# Helix-Mediated Recognition of a Micrococcales Substrate-Binding Domain by a Two-Helix Minibinder

The target is a substrate-binding domain-containing protein from Micrococcales.

Target sequence: DRAAVIGSGAPGLRAVGVDNRGGAAALARELLALGYEDIAVLAGPDELVTVRDRVDGFLSVLPDATVVNAEFTRDGGHRAMTELLASGARPDCVFAVSDVMAIGAMAALREAGIAPGEGIGVAGFDDIPLVGDVTPALTSVALPLADIGARALELALADEAPDGSAVVAEVHVRASTPRR

Starting minibinder sequence: SEAKFERGEAVLNEFREEIERSHARQMELLEFELEQALEEVEREGDDDGSEEREERIIERSERMREAIERDHADSMEAYEDLMALLDRLRANS

Backbone model:
């Protein structure tokens, strides 16, 4: 999967214990704090551990959120959003489990005449550089890549498994999730 | 043991490959977003503001490109620093 840095399924980087679950939970709490209540999840394939961790983390805060599964790609995000709208659902926000999927979802919203952000909030995950300059700028969860690489090396060189501390994720709130 | 340094090297190779894949995917997405934005201006037809909208779209695309390239350079520097560390640790074992 080419959709996300850590979601690629690379075995060594997967072993880092990146806090996908904690990051997704933090995002869910932030969306609640911003006033969103009815939030749907646009998830990738559920056989990917990264996807399951992000979905599980989000659902730990919002257990009633609807989950739509699709490919871990831009086209997957677009299709998931299109299908959600076609079902008659009108959430006040969607969380796509990657930025690439979120960008696809934003395109689907625009095609449906719904303004991303002002109409339906959109949040992603990864905080790739591009999302600060899309319109509206995308709320996302940052996973600092350099820290992940350093932690992965540390774990690979350890004679014994060190006490696990995951790389801390940060939520960056942008115009795609205006306060409600 | 030498096994741990081989694991470390393998992990850093995966890290570098992920950096390159992320960069390639972001450049692809940038190109797609630019094309879609410019096509939308064309569909709206020529009017007094069309040229200005195109200029803003192109300027935004250039900012996005700069951010992607800066992030890639920073990530590669982190990779190179970690490889240098691994080499130093191996030499001292």
């Amino acid at each position: 999967d080419r959709a996300a840095v850590i979601g690629s399924g690379a075995p060594g980087l997967r072993a880092v214990g990146v806090d996908n679950r904690g990051g997704a939970a933090a995002l869910a709490r932030e969306l609640l704090a911003l006033g969103y209540e009815d939030i749907a999840v646009l998830a990738g394939p559920d056989e990917l551990v990264t996807v399951r961790d992000r979905v599980d983390g989000f659902l730990s805060v919002l257990p009633d959120a609807t989950v739509v599964n699709a490919e871990f790609t831009r086209d997957g995000g677009h299709r998931a959003m299109t299908e959600l709208l076609a079902s008659g659902a009108r959430p006040d926000c969607v969380f796509a489990v990657s930025d690439v999927m979120a960008i696809g979802a934003m395109a689907a919203l625009r095609e449906a005449g719904i303004a991303p952000g002002e109409g339906i909030g959109v949040a992603g995950f990864d905080d790739i550089p591009l999302v600060g300059d899309v319109t509206p700028a995308l709320t996302s969860v940052a996973l600092p890549l350099a820290d992940i690489g350093a932690r992965a090396l540390e774990l690979a060189l350890a004679d014994e498994a060190p006490d696990g501390s995951a790389v801390v994720a940060e939520v960056h709130v942008r115009a795609s999730t205006p306060r409600r | 043991s030498e096994a741990k340094f081989e694991r470390g090297e393998a992990v850093l190779n995966e890290f570098r490959e992920e950096i390159e894949r992320s960069h390639a995917r972001q450049m692809e997405l940038l190109e797609f977003e630019l094309e879609q934005a410019l096509e939308e201006v064309e569909r709206e037809g020529d009017d007094d503001g069309s040229e200005e909208r195109e200029e803003r779209i192109i300027e935004r695309s250039e900012r996005m490109r700069e951010a992607i390239e800066r992030d890639h350079a920073d990530s590669m520097e982190a990779y190179e620093d970690l490889m240098a560390l691994l080499d130093r640790l191996r030499a001292n074992s």

Every structure described here was computed, and every statement about binding rests on a predicted interface score, not on a measurement.

## The central stretch of helix 1

Round 1 combined two mutations in the binder's helix 1: valine 11 to phenylalanine and leucine 30 to isoleucine. Val11 had packed against the target's Ala152 and Ala156, while Leu30 had only grazed the target's Leu130. Note re this pair: it was predicted to weaken affinity for the target by a wide margin, so the starting design remained the current lead. Neither new side chain could be placed with confidence. A likely reason is size, since phenylalanine is much bulkier than valine and Val11 sat against small alanines, but the two mutations were not tested apart.

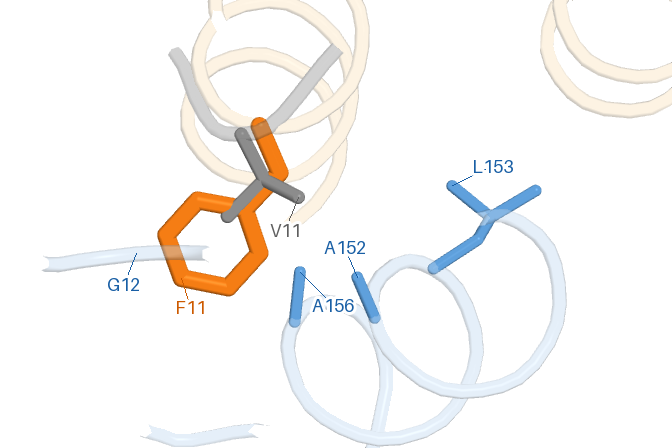
Close-up of valine 11 to phenylalanine, with the old side chain in gray, the new one in orange and the target's Gly12, Ala152, Leu153 and Ala156 in blue. Throughout, dashed lines are the polar contacts of just the one model drawn; the description keeps to bonds found in a majority of the models.

Round 2 changed leucine 29 to methionine, also in helix 1. Leu29 had packed on the target's Arg74 and Ile103. Given this mutation, the variant was expected to equal the current lead in binding the target, and the lead was kept. Met29 still packed on Ile103 and exchanged Arg74 for Leu130, while the binder's Glu18 lost a hydrogen bond to the target's Ser8. The near-tie probably reflects how alike the two side chains are, both being flexible, greasy and similar in size.

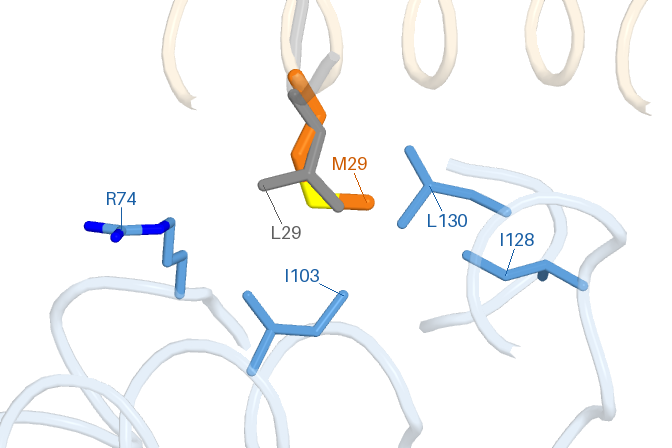
Close-up of leucine 29 to methionine, with the target's Arg74, Ile103, Ile128 and Leu130.

Round 3 paired phenylalanine 15 to arginine, in helix 1, with arginine 60 to lysine, in helix 2. Phe15 had packed on the target's Leu145 and Gly149, and Arg60 had hydrogen-bonded to the target's Thr135. What the pair did to predicted binding was weaken it, and the lead stayed as it was. Arg15 kept only a marginal contact with Leu145. Lys60 held on to Thr135 and added a hydrogen bond to the backbone of Asp133. The likelier culprit is therefore position 15, where a charged side chain replaced a greasy ring, though the pair was never separated.

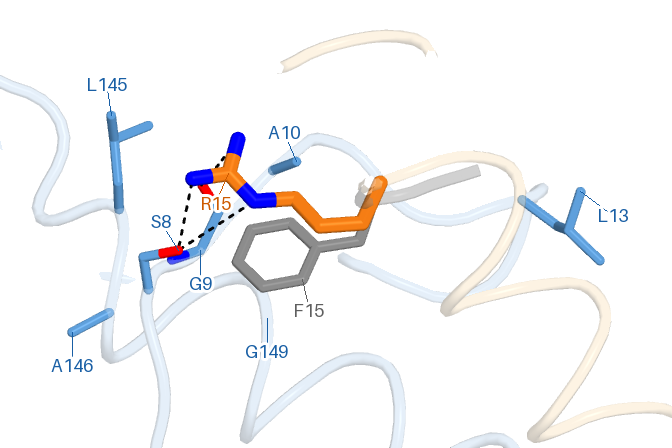
Close-up of phenylalanine 15 to arginine, with the target's Ser8, Gly9, Ala10, Leu13, Leu145, Ala146 and Gly149.

## Helix 1 between Gly12 and Arg74 of the target

Round 4 introduced glutamine 26 to aspartate and glutamine 36 to aspartate, both in helix 1. Gln26 had packed on the target's Ile128 and Pro129, and Gln36 had made no steady contact. With the two introduced, the predicted verdict for binding was improvement, and a large one, so this variant became the current lead. Asp26 formed a salt bridge with the target's Arg2 and still packed on Pro129, while Asp36 formed a salt bridge with the target's Arg74. Pairing acids with the target's arginines is the probable reason, but how much each mutation contributed is unknown.

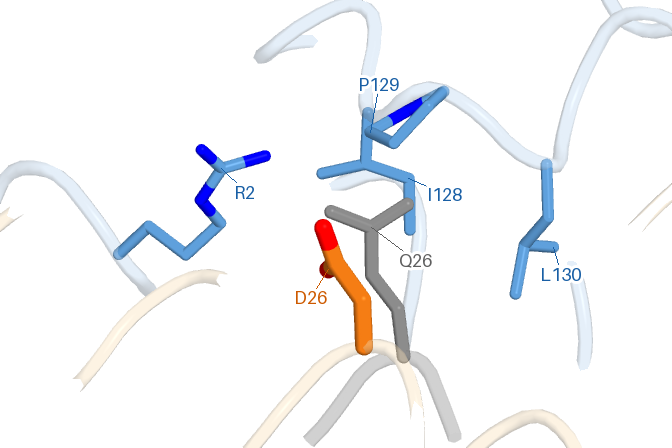
Close-up of glutamine 26 to aspartate, with the target's Arg2, Ile128, Pro129 and Leu130.

Round 5 changed glutamate 14 to isoleucine, in helix 1. In the lead, Glu14 packed on the target's Ala10, Pro11 and Leu13 and hydrogen-bonded to the backbone of Gly12 and Leu13. As far as binding the target went, the mutation was predicted to be neutral, and the lead did not change. Ile14 gave up all of those contacts and packed on the target's Ile6 instead. Nearby, the binder's Arg7 and Ala10 moved onto the target's Leu13, though this also left Arg7 close to the target's Arg14, which carries the same charge. New greasy contacts may have offset the lost hydrogen bonds.

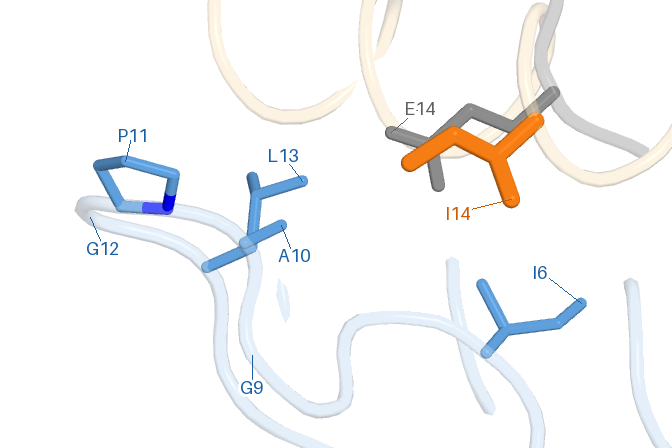
Close-up of glutamate 14 to isoleucine, with the target's Ile6, Gly9, Ala10, Pro11, Gly12 and Leu13.

Round 6 paired leucine 30 to aspartate with glutamate 33 to glutamine, again in helix 1. Leu30 lay at the margin of the target's Leu130, whereas Glu33 made a salt bridge with the target's Arg74 and packed on Ile103. Note re this pair: it was predicted to weaken affinity for the target, and the lead was retained. Asp30 stayed at the margin of Leu130, and Gln33 had only slight contact with Arg74 and Ile103. The loss of a charge opposite Arg74 is the plainest explanation, although a share from Asp30 cannot be excluded.

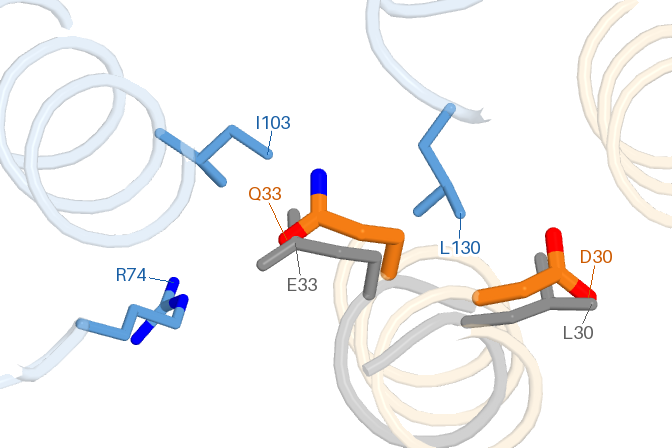
Close-up of glutamate 33 to glutamine and leucine 30 to aspartate, with the target's Arg74, Ile103 and Leu130.

## Both helices, from Ala156 across to Pro129

Round 7 joined glycine 8 to arginine, in helix 1, with arginine 63 to glutamate, in helix 2. Gly8 sat at the edge of the target's Leu153, Ala156 and Leu157, and Arg63 formed a salt bridge with the target's Asp133. Given these mutations, the variant was expected to fall far short of the current lead in binding the target, and it was dropped. No reliable position emerged for either new side chain. One probable cause is the reversed charge at position 63, which would set an acid against Asp133. What the large arginine at position 8 added is unresolved.

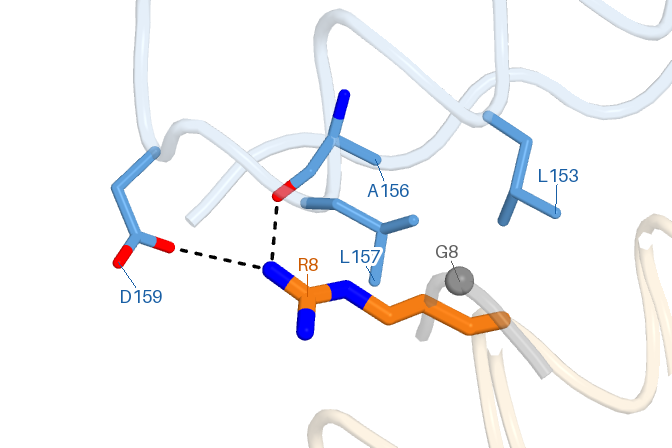
Close-up of glycine 8 to arginine, with the target's Leu153, Ala156, Leu157 and Asp159.

Round 8 combined phenylalanine 15 to tyrosine with arginine 25 to phenylalanine, both in helix 1. Phe15 packed on the target's Leu145 and Gly149, and Arg25 just reached the target's Val5. What the pair did to predicted binding was leave it about as it was, so the lead stood. Tyr15 kept both of the old contacts, added packing on Leu13 and hydrogen-bonded to the backbone of Leu145. Phe25 packed on the target's Asp1 and Val100. Tyrosine retains the aromatic ring, which may be why nothing was lost, but the contacts do not show why the additions brought no gain.

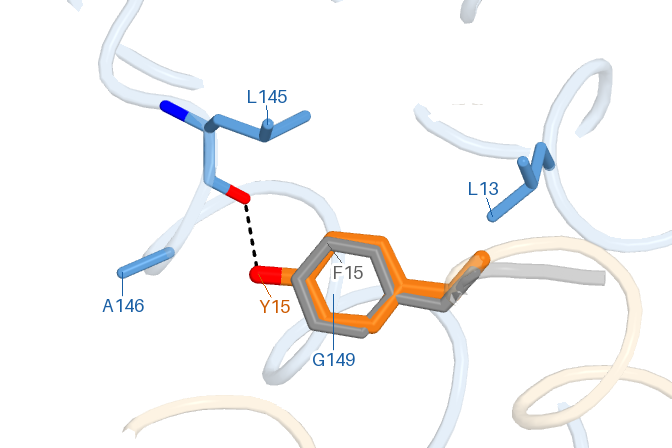
Close-up of phenylalanine 15 to tyrosine, with the target's Leu13, Leu145, Ala146 and Gly149.

Round 9 paired aspartate 26 to phenylalanine, in helix 1, with aspartate 71 to isoleucine, in helix 2. Asp26 held the salt bridge with the target's Arg2 and packed on Pro129, which Asp71 also touched. With both introduced, the predicted verdict for binding was impairment, and a severe one, so the lead was unchanged. Phe26 packed on the target's Ile128 and Pro129, and Ile71 remained on Pro129. The salt bridge to Arg2 was gone, which may have contributed, but the contacts do not account for so large a drop.

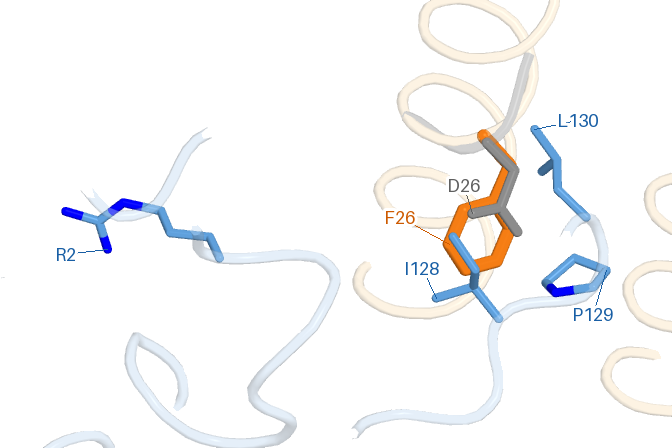
Close-up of aspartate 26 to phenylalanine, with the target's Arg2, Ile128, Pro129 and Leu130.

Round 10 brought together arginine 25 to glutamate, in helix 1, and aspartate 71 to tryptophan, in helix 2. As before, Arg25 had little more than a brush with the target's Val5, and Asp71 packed on Pro129. As far as binding the target went, the pair was predicted to be beneficial, and the variant became the current lead. Trp71 packed on both Pro129 and Leu145, while Glu25 made no steady contact. The broad aromatic surface of tryptophan is the likely source of the gain, though an effect of Glu25 was not ruled out.

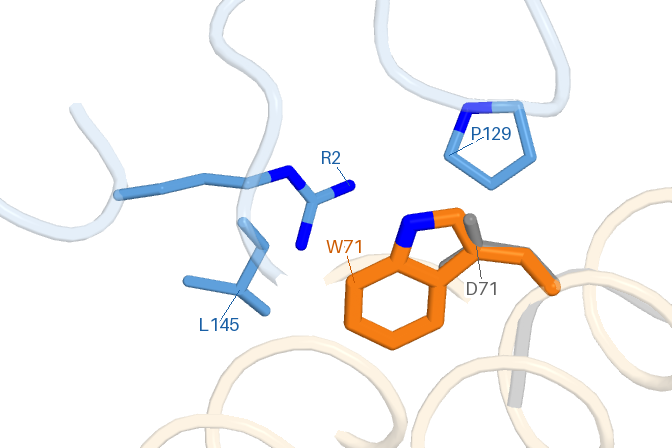
Close-up of aspartate 71 to tryptophan, with the target's Arg2, Pro129 and Leu145.

## Helix 1 and helix 2 around Pro129 and Asp133

Round 11 changed glutamate 40 to glutamine, in helix 1. Glu40 had no steady contact with the target. Note re this mutation: it was predicted to leave affinity for the target about as it was, and the lead was kept. Gln40 made no steady contact either, so the result probably reflects a position that lies outside the interface.

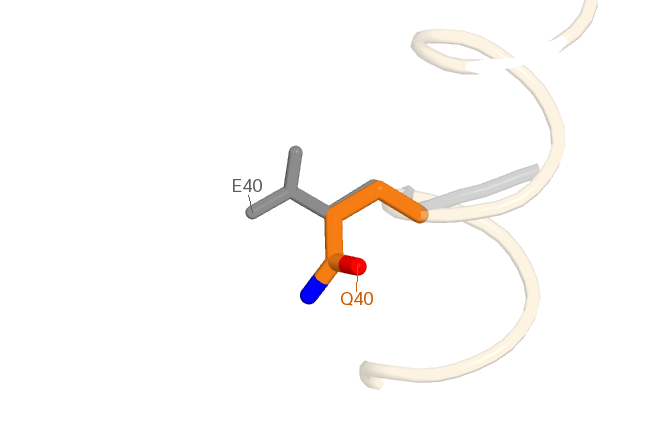
Close-up of glutamate 40 to glutamine, with no target residue close enough to be drawn.

Round 12 joined glutamate 14 to proline, in helix 1, with alanine 67 to leucine, in helix 2. Glu14 packed on the target's Ala10 and Leu13 and hydrogen-bonded to the backbone of Gly12 and Leu13, and Ala67 packed on Pro129. Given these mutations, the variant was expected to fall far short of the current lead in binding the target, and it was not carried forward. Neither new side chain settled into a dependable position. Proline tends to disrupt a helix, which is the likeliest reason, but the larger side chain at position 67 may also have mattered.

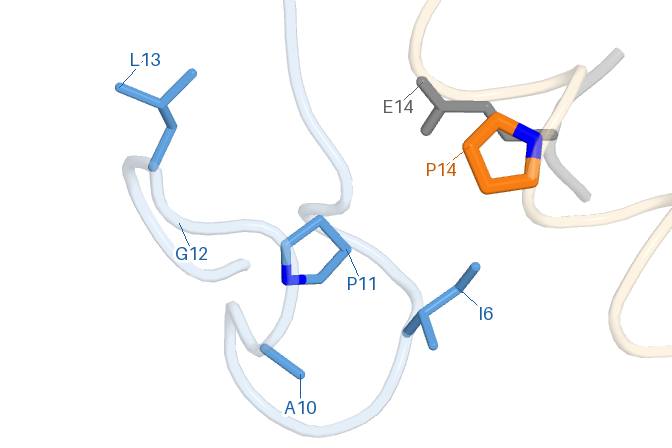
Close-up of glutamate 14 to proline, with the target's Ile6, Ala10, Pro11, Gly12 and Leu13.

Round 13 changed methionine 64 to lysine, in helix 2. Met64 packed on the target's Leu130, Asp133 and Val134. What this single mutation did to predicted binding was weaken it greatly, and the lead remained. Lys64 still packed on Leu130 and Asp133 but lost Val134. Around it, the binder's Arg60 no longer packed on Asp133, and Arg63 lost its salt bridge there. A charged side chain is probably a poor substitute for a greasy one beside Leu130 and Val134.

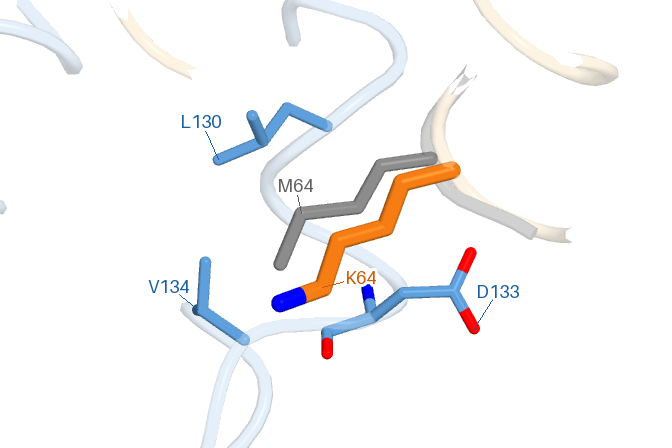
Close-up of methionine 64 to lysine, with the target's Leu130, Asp133 and Val134.

Round 14 paired aspartate 26 to tyrosine with leucine 30 to alanine, both in helix 1. Asp26 had its salt bridge with the target's Arg2 and its packing on Pro129, and Leu30 had slight contact with Leu130. With the two introduced, the predicted verdict for binding was no real change, and the lead was kept. Tyr26 packed on the target's Ile128 and Pro129, Ala30 made no steady contact, and the binder's Ser22 let go of Arg2. Aromatic packing may have compensated for the lost charge pairing. Even so, Phe26 had touched the same two residues in a much weaker variant, a difference the contacts do not explain.

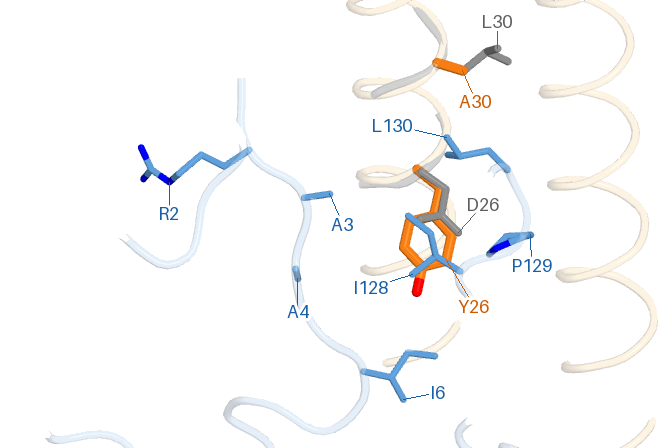
Close-up of aspartate 26 to tyrosine and leucine 30 to alanine, with the target's Arg2, Ala3, Ala4, Ile6, Ile128, Pro129 and Leu130.

## Helix 2 beside Ala146 and Thr135

Round 15 changed serine 75 to asparagine, in helix 2. Ser75 had made no steady contact with the target. As far as binding the target went, the mutation was predicted to be beneficial, and the variant became the current lead. Asn75 hydrogen-bonded to the backbone of the target's Ala146. The binder's Glu18 also gained packing on Leu145, while Leu82 lost its packing on Gly149. The longer, polar asparagine side chain probably reaches a partner that serine did not.

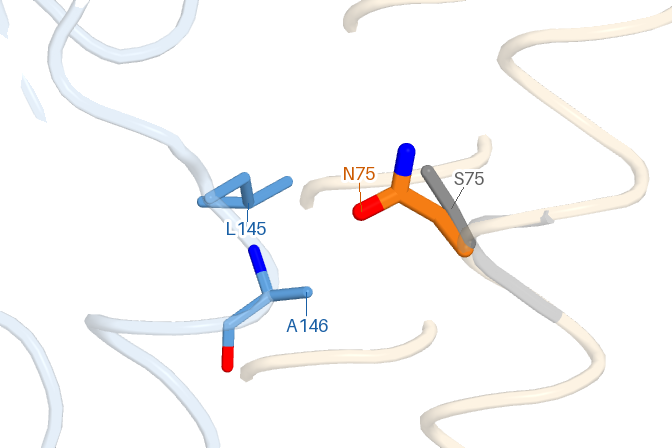
Close-up of serine 75 to asparagine, with the target's Leu145 and Ala146.

Round 16 combined serine 50 to arginine with arginine 60 to glutamine, both in helix 2. Ser50 had no steady contact, and Arg60 packed on the target's Asp133 and hydrogen-bonded to Thr135. Note re this pair: it was predicted to leave affinity for the target about as it was, so the lead did not change. Arg50 also found no steady contact, whereas Gln60 kept the hydrogen bond to Thr135 and gained one to the backbone of Asp133. Glutamine's ability to hydrogen-bond probably preserved the role of position 60.

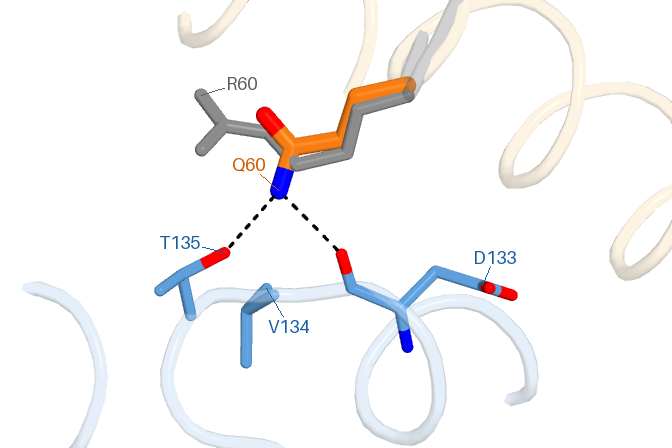
Close-up of arginine 60 to glutamine, with the target's Asp133, Val134 and Thr135.

## The final complex

The best design overall was the variant from round 15. It carried aspartate at 26 and 36, glutamate at 25, tryptophan at 71 and asparagine at 75, and it was predicted to bind far better than the starting design.

Final minibinder sequence: SEAKFERGEAVLNEFREEIERSHAEDMELLEFELEDALEEVEREGDDDGSEEREERIIERSERMREAIERWHADNMEAYEDLMALLDRLRANS

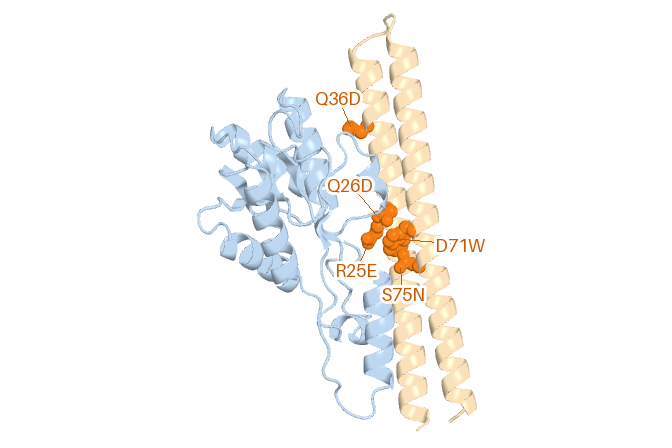
The whole final complex, with the target in pale blue, the binder in pale orange and the side chains that differ from the start shown as orange spheres.

## What this target wants from a binder

The predictions favored a binder with two helices that set greasy side chains against the target's hydrophobic patches and place charges only where the target offers a partner. The clearest evidence came from single mutations. Position 64 called for an uncharged, greasy side chain against Leu130 and Val134, and lysine there was costly. Position 75 favored asparagine, which could hydrogen-bond to the backbone of Ala146. Position 29 accepted either leucine or methionine.

Other preferences are less certain because mutations came in pairs. Position 15 appeared to need an aromatic ring near Leu145 and Gly149, with tyrosine tolerated and arginine disfavored. Tryptophan at 71 looked well suited to Pro129 and Leu145. Acids at 33 and 36 suited Arg74, and arginine at 63 suited Asp133. Position 26 was less clear-cut: aspartate could pair with Arg2 and tyrosine held level, yet phenylalanine appeared in a much weaker variant. Position 60 seemed to need a side chain able to hydrogen-bond to Thr135.

The predictions also advised against proline at 14, although glutamate and isoleucine performed alike there, and against added bulk at 11, where the target's surface is lined with small residues. Changes at position 40, which lies away from the target, had little to offer. Phe5, Leu12, Leu82 and Leu86 packed on the target's Ala150, Leu153 and Leu157 in the final design but were never varied, so their importance remains an inference from contacts alone.